User: The target is a putative sterol carrier protein from Desulfitobacterium: MNSPKALMDDFIKKTEEKAELTSSINGVYQYDFSASDHGVWSVTFENGKAVYKEGEVQDPVVTIKAKFDTFVDFYQGKLNAMSAVMTGKIKIKGNMSAAMKMQQFL

The starting nanobody, numbered sequentially along its chain, is: QVQLVESGGGLVQAGGSLRLSCAASGFTVSSYMMAWFRRAPGKEREFVAAILKKGGHTYYTDSVKGRFTISRDHAKNTVSLQMNSLRPEDTAVYYCARVNQGDWSNEDDKDTYWGQGTRVTVSA

Co-folded model of the target and the binder:
């Protein structure tokens, strides 16, 4: 994966594959890749469906901030999420439990 | 003032068990994310286990999943690490930590608070 859009396309596919899990989630999840010039992105979960967009959102459930390549490593299973959080490689603002639940898609 | 005191370390044979305890003073353990880290000789300190303040959810580094259990006791104001099926690779000094994780916009430089550590040696 070499772009946030490619990662988001893949993630939406994962949410479709896990419909029961997707239906249990509501709210907006922000992914801030701006430190590596990859923009700010969000995924909205509503009514059993997930959609993404580029751009900041006002009141996300949680914001996950990381360099894009670091987040790709986590996304591909190369980096333990809580280890990354504890070393400052991934920063989480807001609902930590909601952020950690996203791992269930991966 | 914040203090963390670890205990329960020692020498154990591979396959054995140990229970580490971390007594906290100066704060309530259930009000913070609490964690265990370890440092093996010649290596950097690495994350082992964490327990979140809200909901008490627990997280583990991959190499200890299914073998270690972090827990807390509000009445005793302690955090524990039950370590089962120990391996020589688990040999390290284990540190209890109070972790300030959350809102990075505060710019408050509240470092992680560490205990002095307790030594665990697992012999083959």
């Amino acid at each position: 994966m070499n772009s946030p859009k490619a990662l988001m396309d893949d993630f939406i596919k994962k949410t479709e594959e896990k419909a029961e899990l997707t239906s249990s989630i509501n709210g907006v999840y922000q992914y801030d890749f701006s430190a590596s010039d990859h923009g700010v992105w969000s995924v909205t979960f509503e009514n059993g469906k997930a959609v993404y967009k580029e751009g900041e959102v006002q009141d996300p459930v949680v914001t996950i901030k990381a360099k894009f390549d670091t987040f790709v490593d986590f996304y591909q299973g190369k980096l333990n999420a809580m280890s990354a959080v504890m070393t400052g490689k991934i920063k989480i603002k807001g609902n930590m439990s909601a952020a950690m639940k996203m791992q269930q898609f991966l | 003032q914040v203090q963390l005191v670890e205990s329960g370390g020692g020498l154990v044979q591979a396959g054995g068990s140990l229970r580490l305890s971390c007594a906290a003073s100066g704060f309530t353990v259930s009000s913070y994310m609490m964690a265990w880290f370890r440092r093996a000789p010649g290596k950097e300190r690495e994350f082992v286990a964490a327990i979140l303040k809200k909901g008490g959810h627990t997280y583990y580094t991959d190499s200890v999943k299914g073998r270690f259990t972090i827990s807390r006791d509000h009445a005793k104001n302690t955090v524990s690490l039950q370590m089962n099926s120990l391996r020589p690779e688990d040999t390290a000094v284990y540190y209890c930590a109070r972790v300030n994780q959350g809102d990075w916009s505060n710019e408050d430089d509240k470092d992680t608070y560490w205990g002095q550590g307790t030594r665990v040696t697992v012999s083959a």

Expert: Every structure described here, and every gain, loss or lack of change in binding, is a computational estimate rather than a measurement.

User: What consequence does L52Y in the nanobody have for binding?

Expert: Binding is predicted to weaken. L52, in CDR2, rests against target M96, whereas the tyrosine mutant has no reliable placement on the target. The larger ring may not fit there.

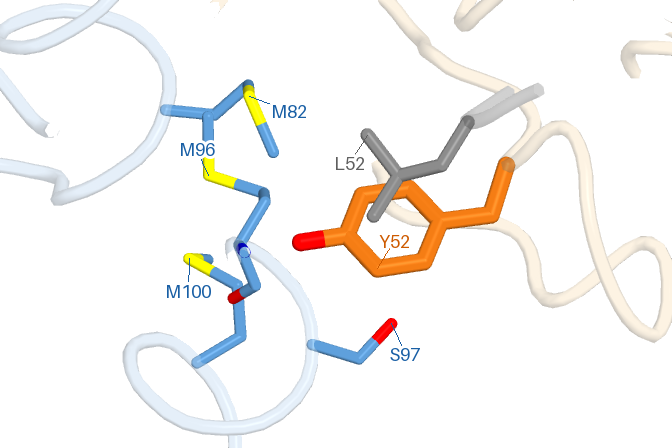
L52Y, with the old side chain gray, the new one orange, and target M82, M96, S97 and M100 blue. In every panel, a dashed line is a polar contact in that particular model; a bond that most other predictions lack is treated as absent in the text.

User: Is Q101L harmful or helpful?

Expert: Helpful, by prediction, so this mutant becomes the parent for further substitutions. Q101 in CDR3 lies against target V85 and M96. Leucine only grazes them, but plausibly suits such nonpolar neighbours better than an amide does. In the framework, T61 gains a hydrogen bond to target S83, and D62 settles against target N80.

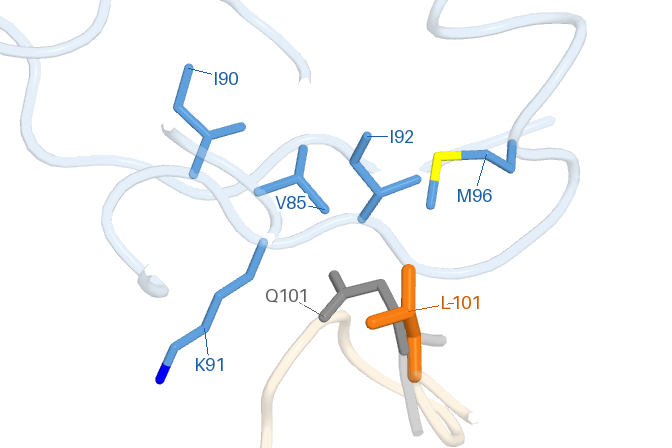
Q101L beside target V85, I90, K91, I92 and M96.

User: Say what Y59R does to the interaction with the target.

Expert: It greatly loosens the modelled interaction. Y59 in CDR2 sits against target M82 and M100, and with arginine no dependable pose emerges. Methionines pair well with aromatic rings, so a charged replacement is probably a poor match.

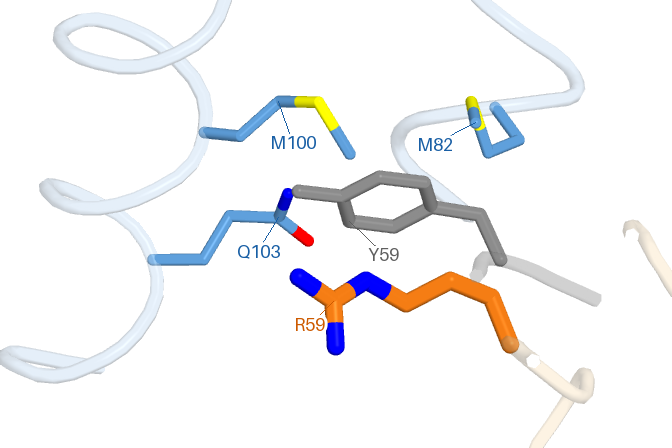
Y59R with target M82, M100 and Q103.

User: Do A50S and H57A together compromise binding relative to the parent?

Expert: Yes, predicted binding suffers. In CDR2, A50 brushes target M86 and H57 brushes target S97. Serine lightly touches target M82 and M86, while A57 keeps no stable contact. A hydroxyl among methionines or the missing histidine could be responsible, but the two cannot be separated here.

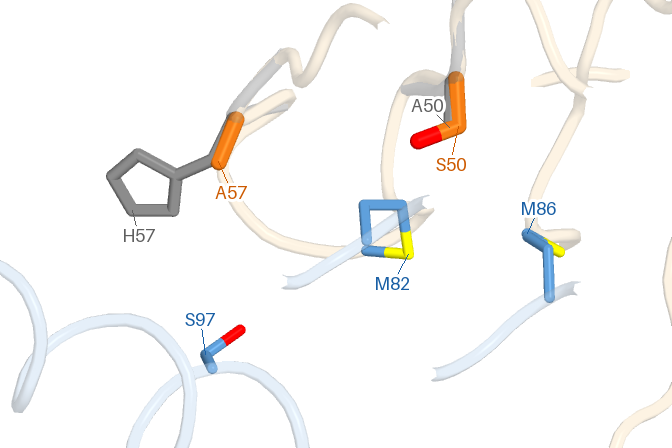
A50S and H57A with target M82, M86 and S97.

User: What consequence do H57N and W104L have for binding?

Expert: Computed binding becomes much weaker. H57 only skims target S97, but W104 in CDR3 spreads across target T63, K65, K91, I92 and K93. The mutant cannot be placed with confidence. Losing the broad ring is a plausible cause, though neither substitution is tested alone.

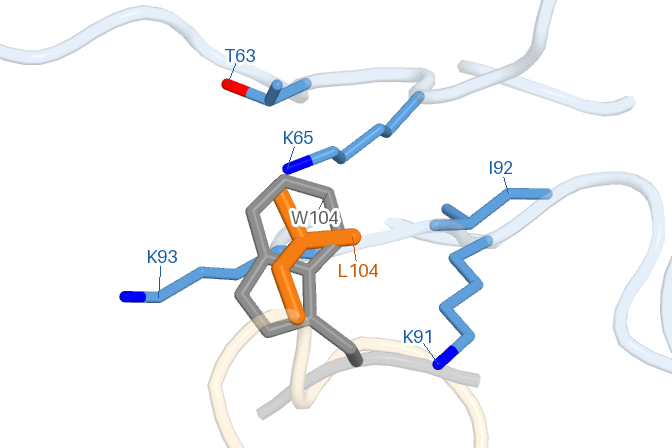
W104L with target T63, K65, K91, I92 and K93.

User: Is M33Y harmful or helpful?

Expert: Harmful, the prediction suggests. M33 in CDR1 lightly touches target M86, while tyrosine finds no lasting contact. Binder T61 also loses its hydrogen bond to target S83, and binder D62 its packing against target N80. The rigid ring may shift how the nanobody sits.

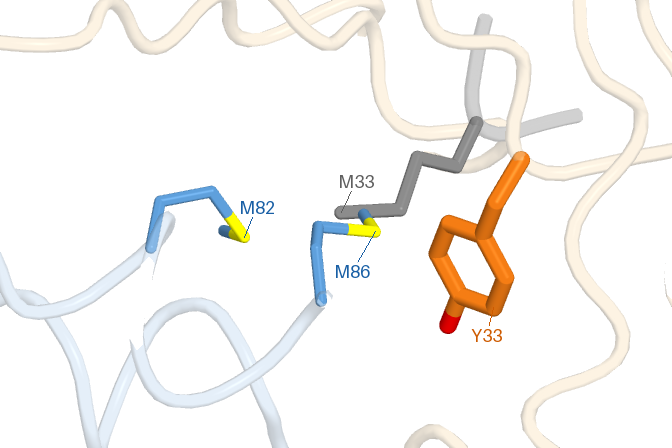
M33Y with target M82 and M86.

User: Say what T112Y does to the interaction.

Expert: It tightens the predicted interaction and joins Q101L in the parent. T112 in CDR3 has no consistent target contact. Tyrosine reaches target M86, lying against it and hydrogen bonding to its backbone. The longer aromatic side chain seems to fill space that threonine leaves empty.

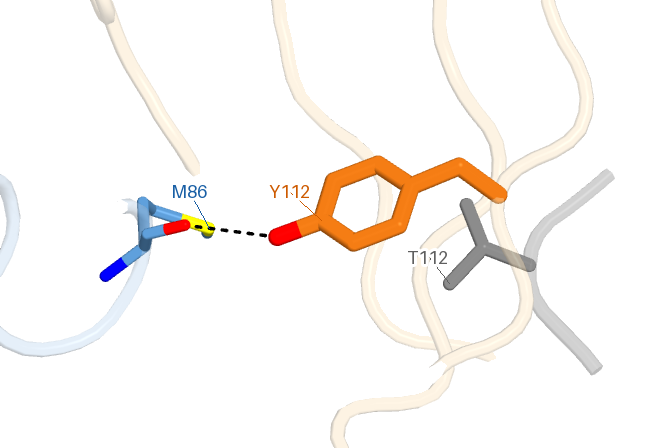
T112Y with target M86.

User: Do H57V and L101V compromise binding relative to the parent?

Expert: Yes, severely, according to the prediction. In the parent, H57 grazes target S97 and L101 leans on target V85; the mutant has no trustworthy pose. Shorter, beta-branched valine might fail to reach from position 101, but H57V may also contribute.

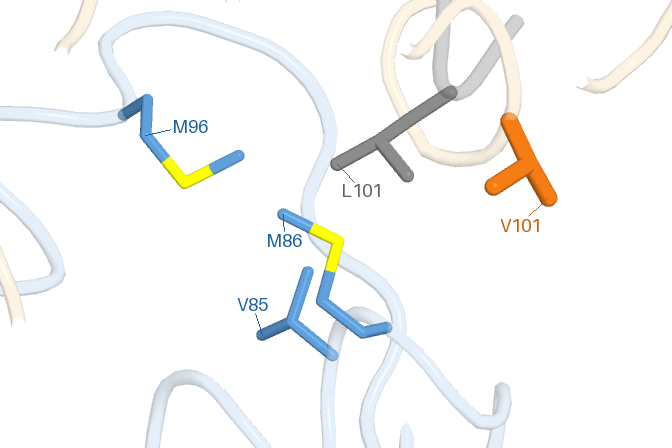
L101V laid onto the parent's pose, with target V85, M86 and M96.

User: What consequence does E107R have for binding?

Expert: Essentially none is predicted, and the parent keeps E107. This CDR3 glutamate lies against target K91 and forms a salt bridge with it, whereas arginine has no regular partner. The bridge apparently adds little, as is common for charge pairs exposed to water.

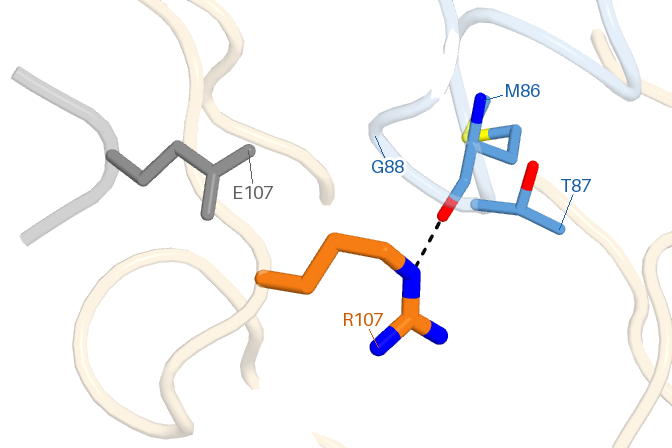
E107R with target M86, T87 and G88, the parent laid onto the mutant's pose.

User: Is Y59K harmful or helpful?

Expert: Very harmful, in the model. The parent's tyrosine covers target M82 and M100, and the lysine mutant finds no convincing position. As with arginine, a flexible, positively charged chain seems unable to replace the ring.

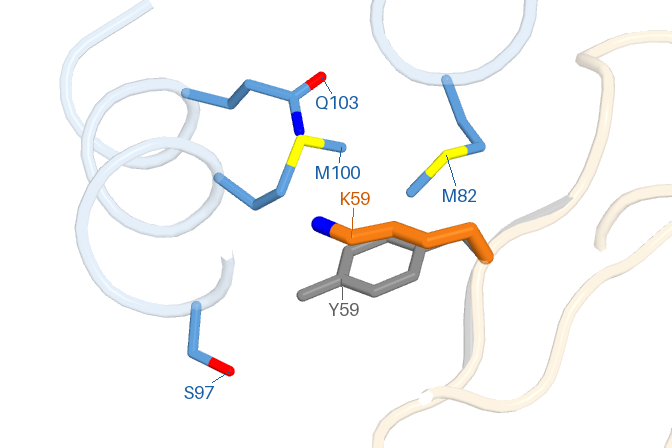
Y59K laid onto the parent's pose, with target M82, S97, M100 and Q103.

User: Say what W104Y and Y112F do to the interaction.

Expert: They are predicted to tighten it, and both pass into the parent. W104 lies across target K65, K91, I92 and K93, while Y104 merely brushes target M96. F112 stays against target M86 but lacks the hydroxyl for the backbone hydrogen bond. Also lost are the packing of binder L52 and D62 against target M96 and N80, respectively, and the salt bridge from binder E107 to target K91. These losses do not explain the gain, and neither substitution can be credited alone.

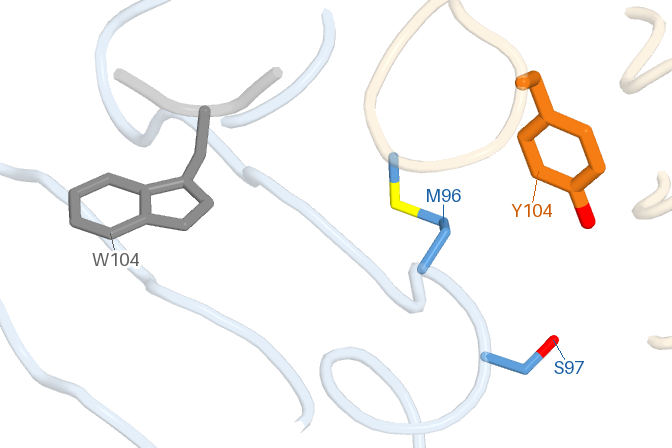
W104Y with target M96 and S97, the previous parent laid onto the mutant's pose.

User: Does D103M compromise binding relative to the parent?

Expert: Yes, expected binding falls. D103 in CDR3 nestles against target G94 and N95, forms a backbone-to-backbone hydrogen bond with that glycine, and hydrogen bonds to the backbone of target M96. Methionine instead meets target K93. Binder L52 regains target M96 and binder Y104 reaches target T63 and K65, but this apparently cannot make up for the polar contacts.

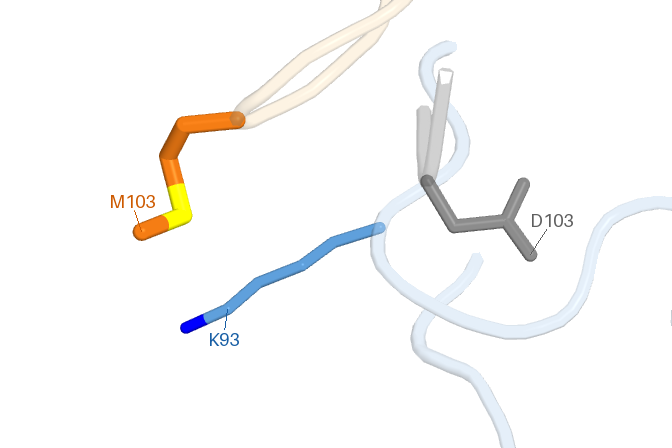
D103M with target K93, the parent laid onto the mutant's pose.

User: What consequence does Y59D have for binding?

Expert: Predicted binding becomes far weaker. With aspartate replacing the ring beside target M82 and M100, the pose is uncertain. Both signs of charge fare badly, suggesting that this patch needs an uncharged, probably aromatic surface.

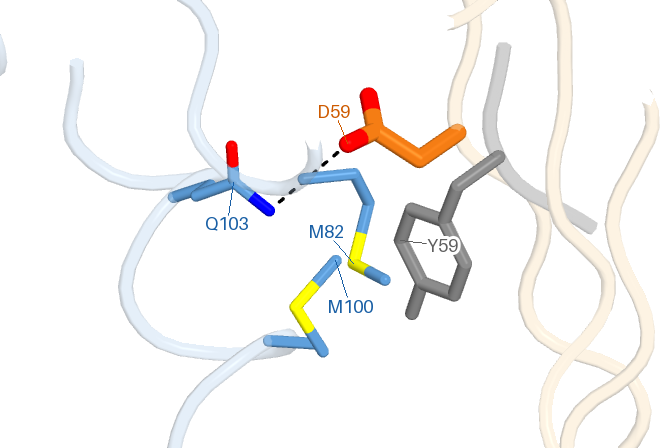
Y59D with target M82, M100 and Q103.

User: Are L101E and G102D harmful or helpful?

Expert: Harmful, as computed. L101 contacts target V85 and M86, and its CDR3 neighbour G102 shares a backbone hydrogen bond with target I92. E101 lies against target M96 instead, and D102 holds no stable contact, although binder T61 gains a hydrogen bond to target S83. Charge near a nonpolar patch, lost glycine flexibility, or both could account for this.

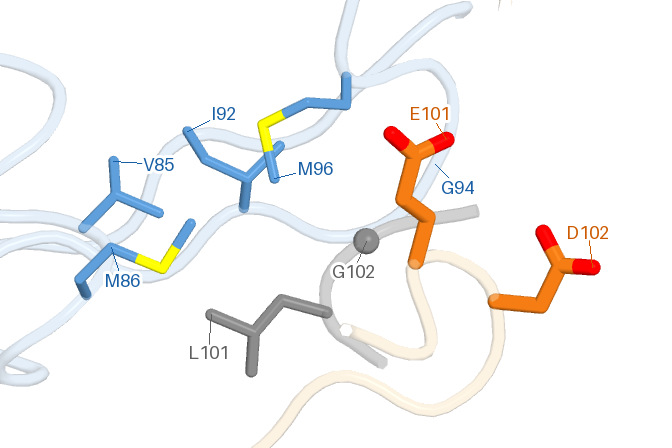
L101E and G102D with target V85, M86, I92, G94 and M96.

User: Say what L52F does to the interaction.

Expert: It sharply loosens the predicted interaction. L52 now sits against target S97, and phenylalanine adds target M82 and M96, so the contacts alone do not explain the drop. Since tyrosine also does poorly here, an aromatic ring may be too bulky or rigid.

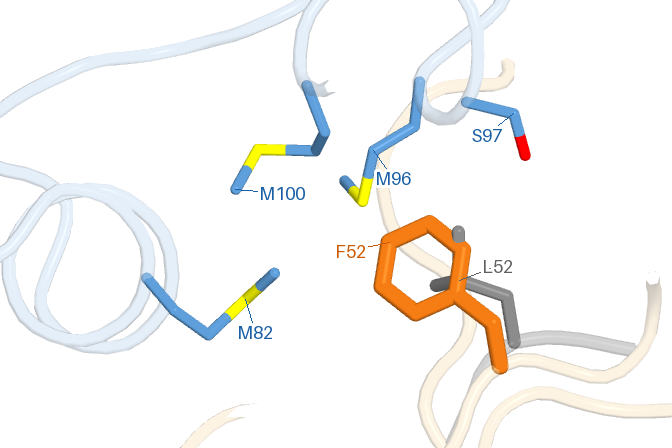
L52F with target M82, M96, S97 and M100.

User: Does D103V compromise binding relative to the parent?

Expert: Yes, modelled binding declines. Valine gives up the aspartate's contacts with target G94, N95 and M96 and only grazes target I92. Binder L52, T61 and Y104 gain contacts with target M96, S83 and K65, respectively. As with methionine, a nonpolar side chain seems a poor substitute for one that can hydrogen bond to the target's loop.

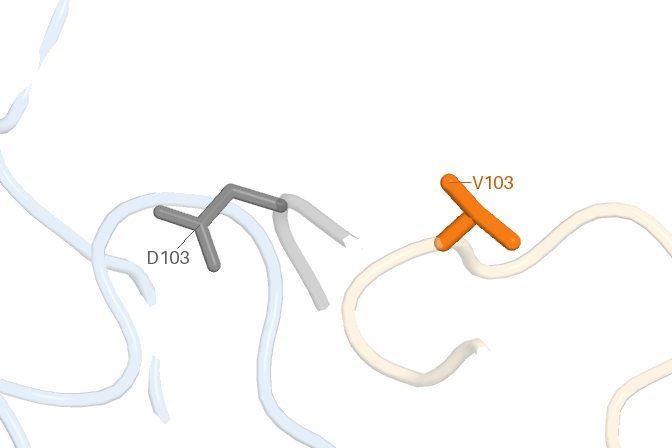
D103V, the parent laid onto the mutant's pose, with no target residue near enough to draw.

User: Which design ranks best overall?

Expert: The one carrying Q101L, W104Y and T112F relative to the start. It is predicted to bind far better than the starting nanobody, with a confidently modelled interface.

Its sequence is: QVQLVESGGGLVQAGGSLRLSCAASGFTVSSYMMAWFRRAPGKEREFVAAILKKGGHTYYTDSVKGRFTISRDHAKNTVSLQMNSLRPEDTAVYYCARVNLGDYSNEDDKDFYWGQGTRVTVSA

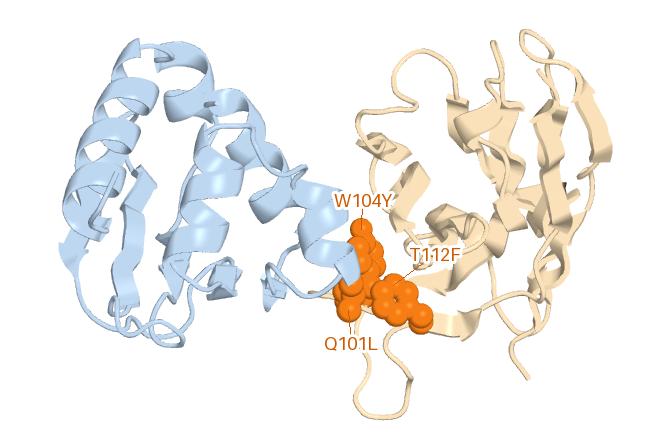
The final complex, with the target pale blue, the binder pale orange, and side chains that differ from the start as orange spheres.

User: What does this target want from a binder?

Expert: The predictions favor nonpolar cover for its methionine-rich helical surface. Binder F37, F47, V99, L101 and F112 gather around target M86, with L101 also meeting target V85 and F47 meeting target M82 and S83. Position 112 does well with an aromatic ring. Binder Y59 covers target M82 and M100, flexible M33 lies against target M82 and M96, and L52 meets target S97.

Polar contacts complete the modelled interface. Binder G102 pairs with the backbone of target I92, binder D103 engages target G94 through M96, and binder D62 and the Y60 backbone hydrogen bond to target N80. The salt bridge from binder E107 looks dispensable.

In the binder, the predictions argue against charge at 59, aromatic rings at 52, tyrosine at 33 and nonpolar replacements at 103. They also disfavor acidic residues at 101 and 102, though that evidence comes only from the pair together.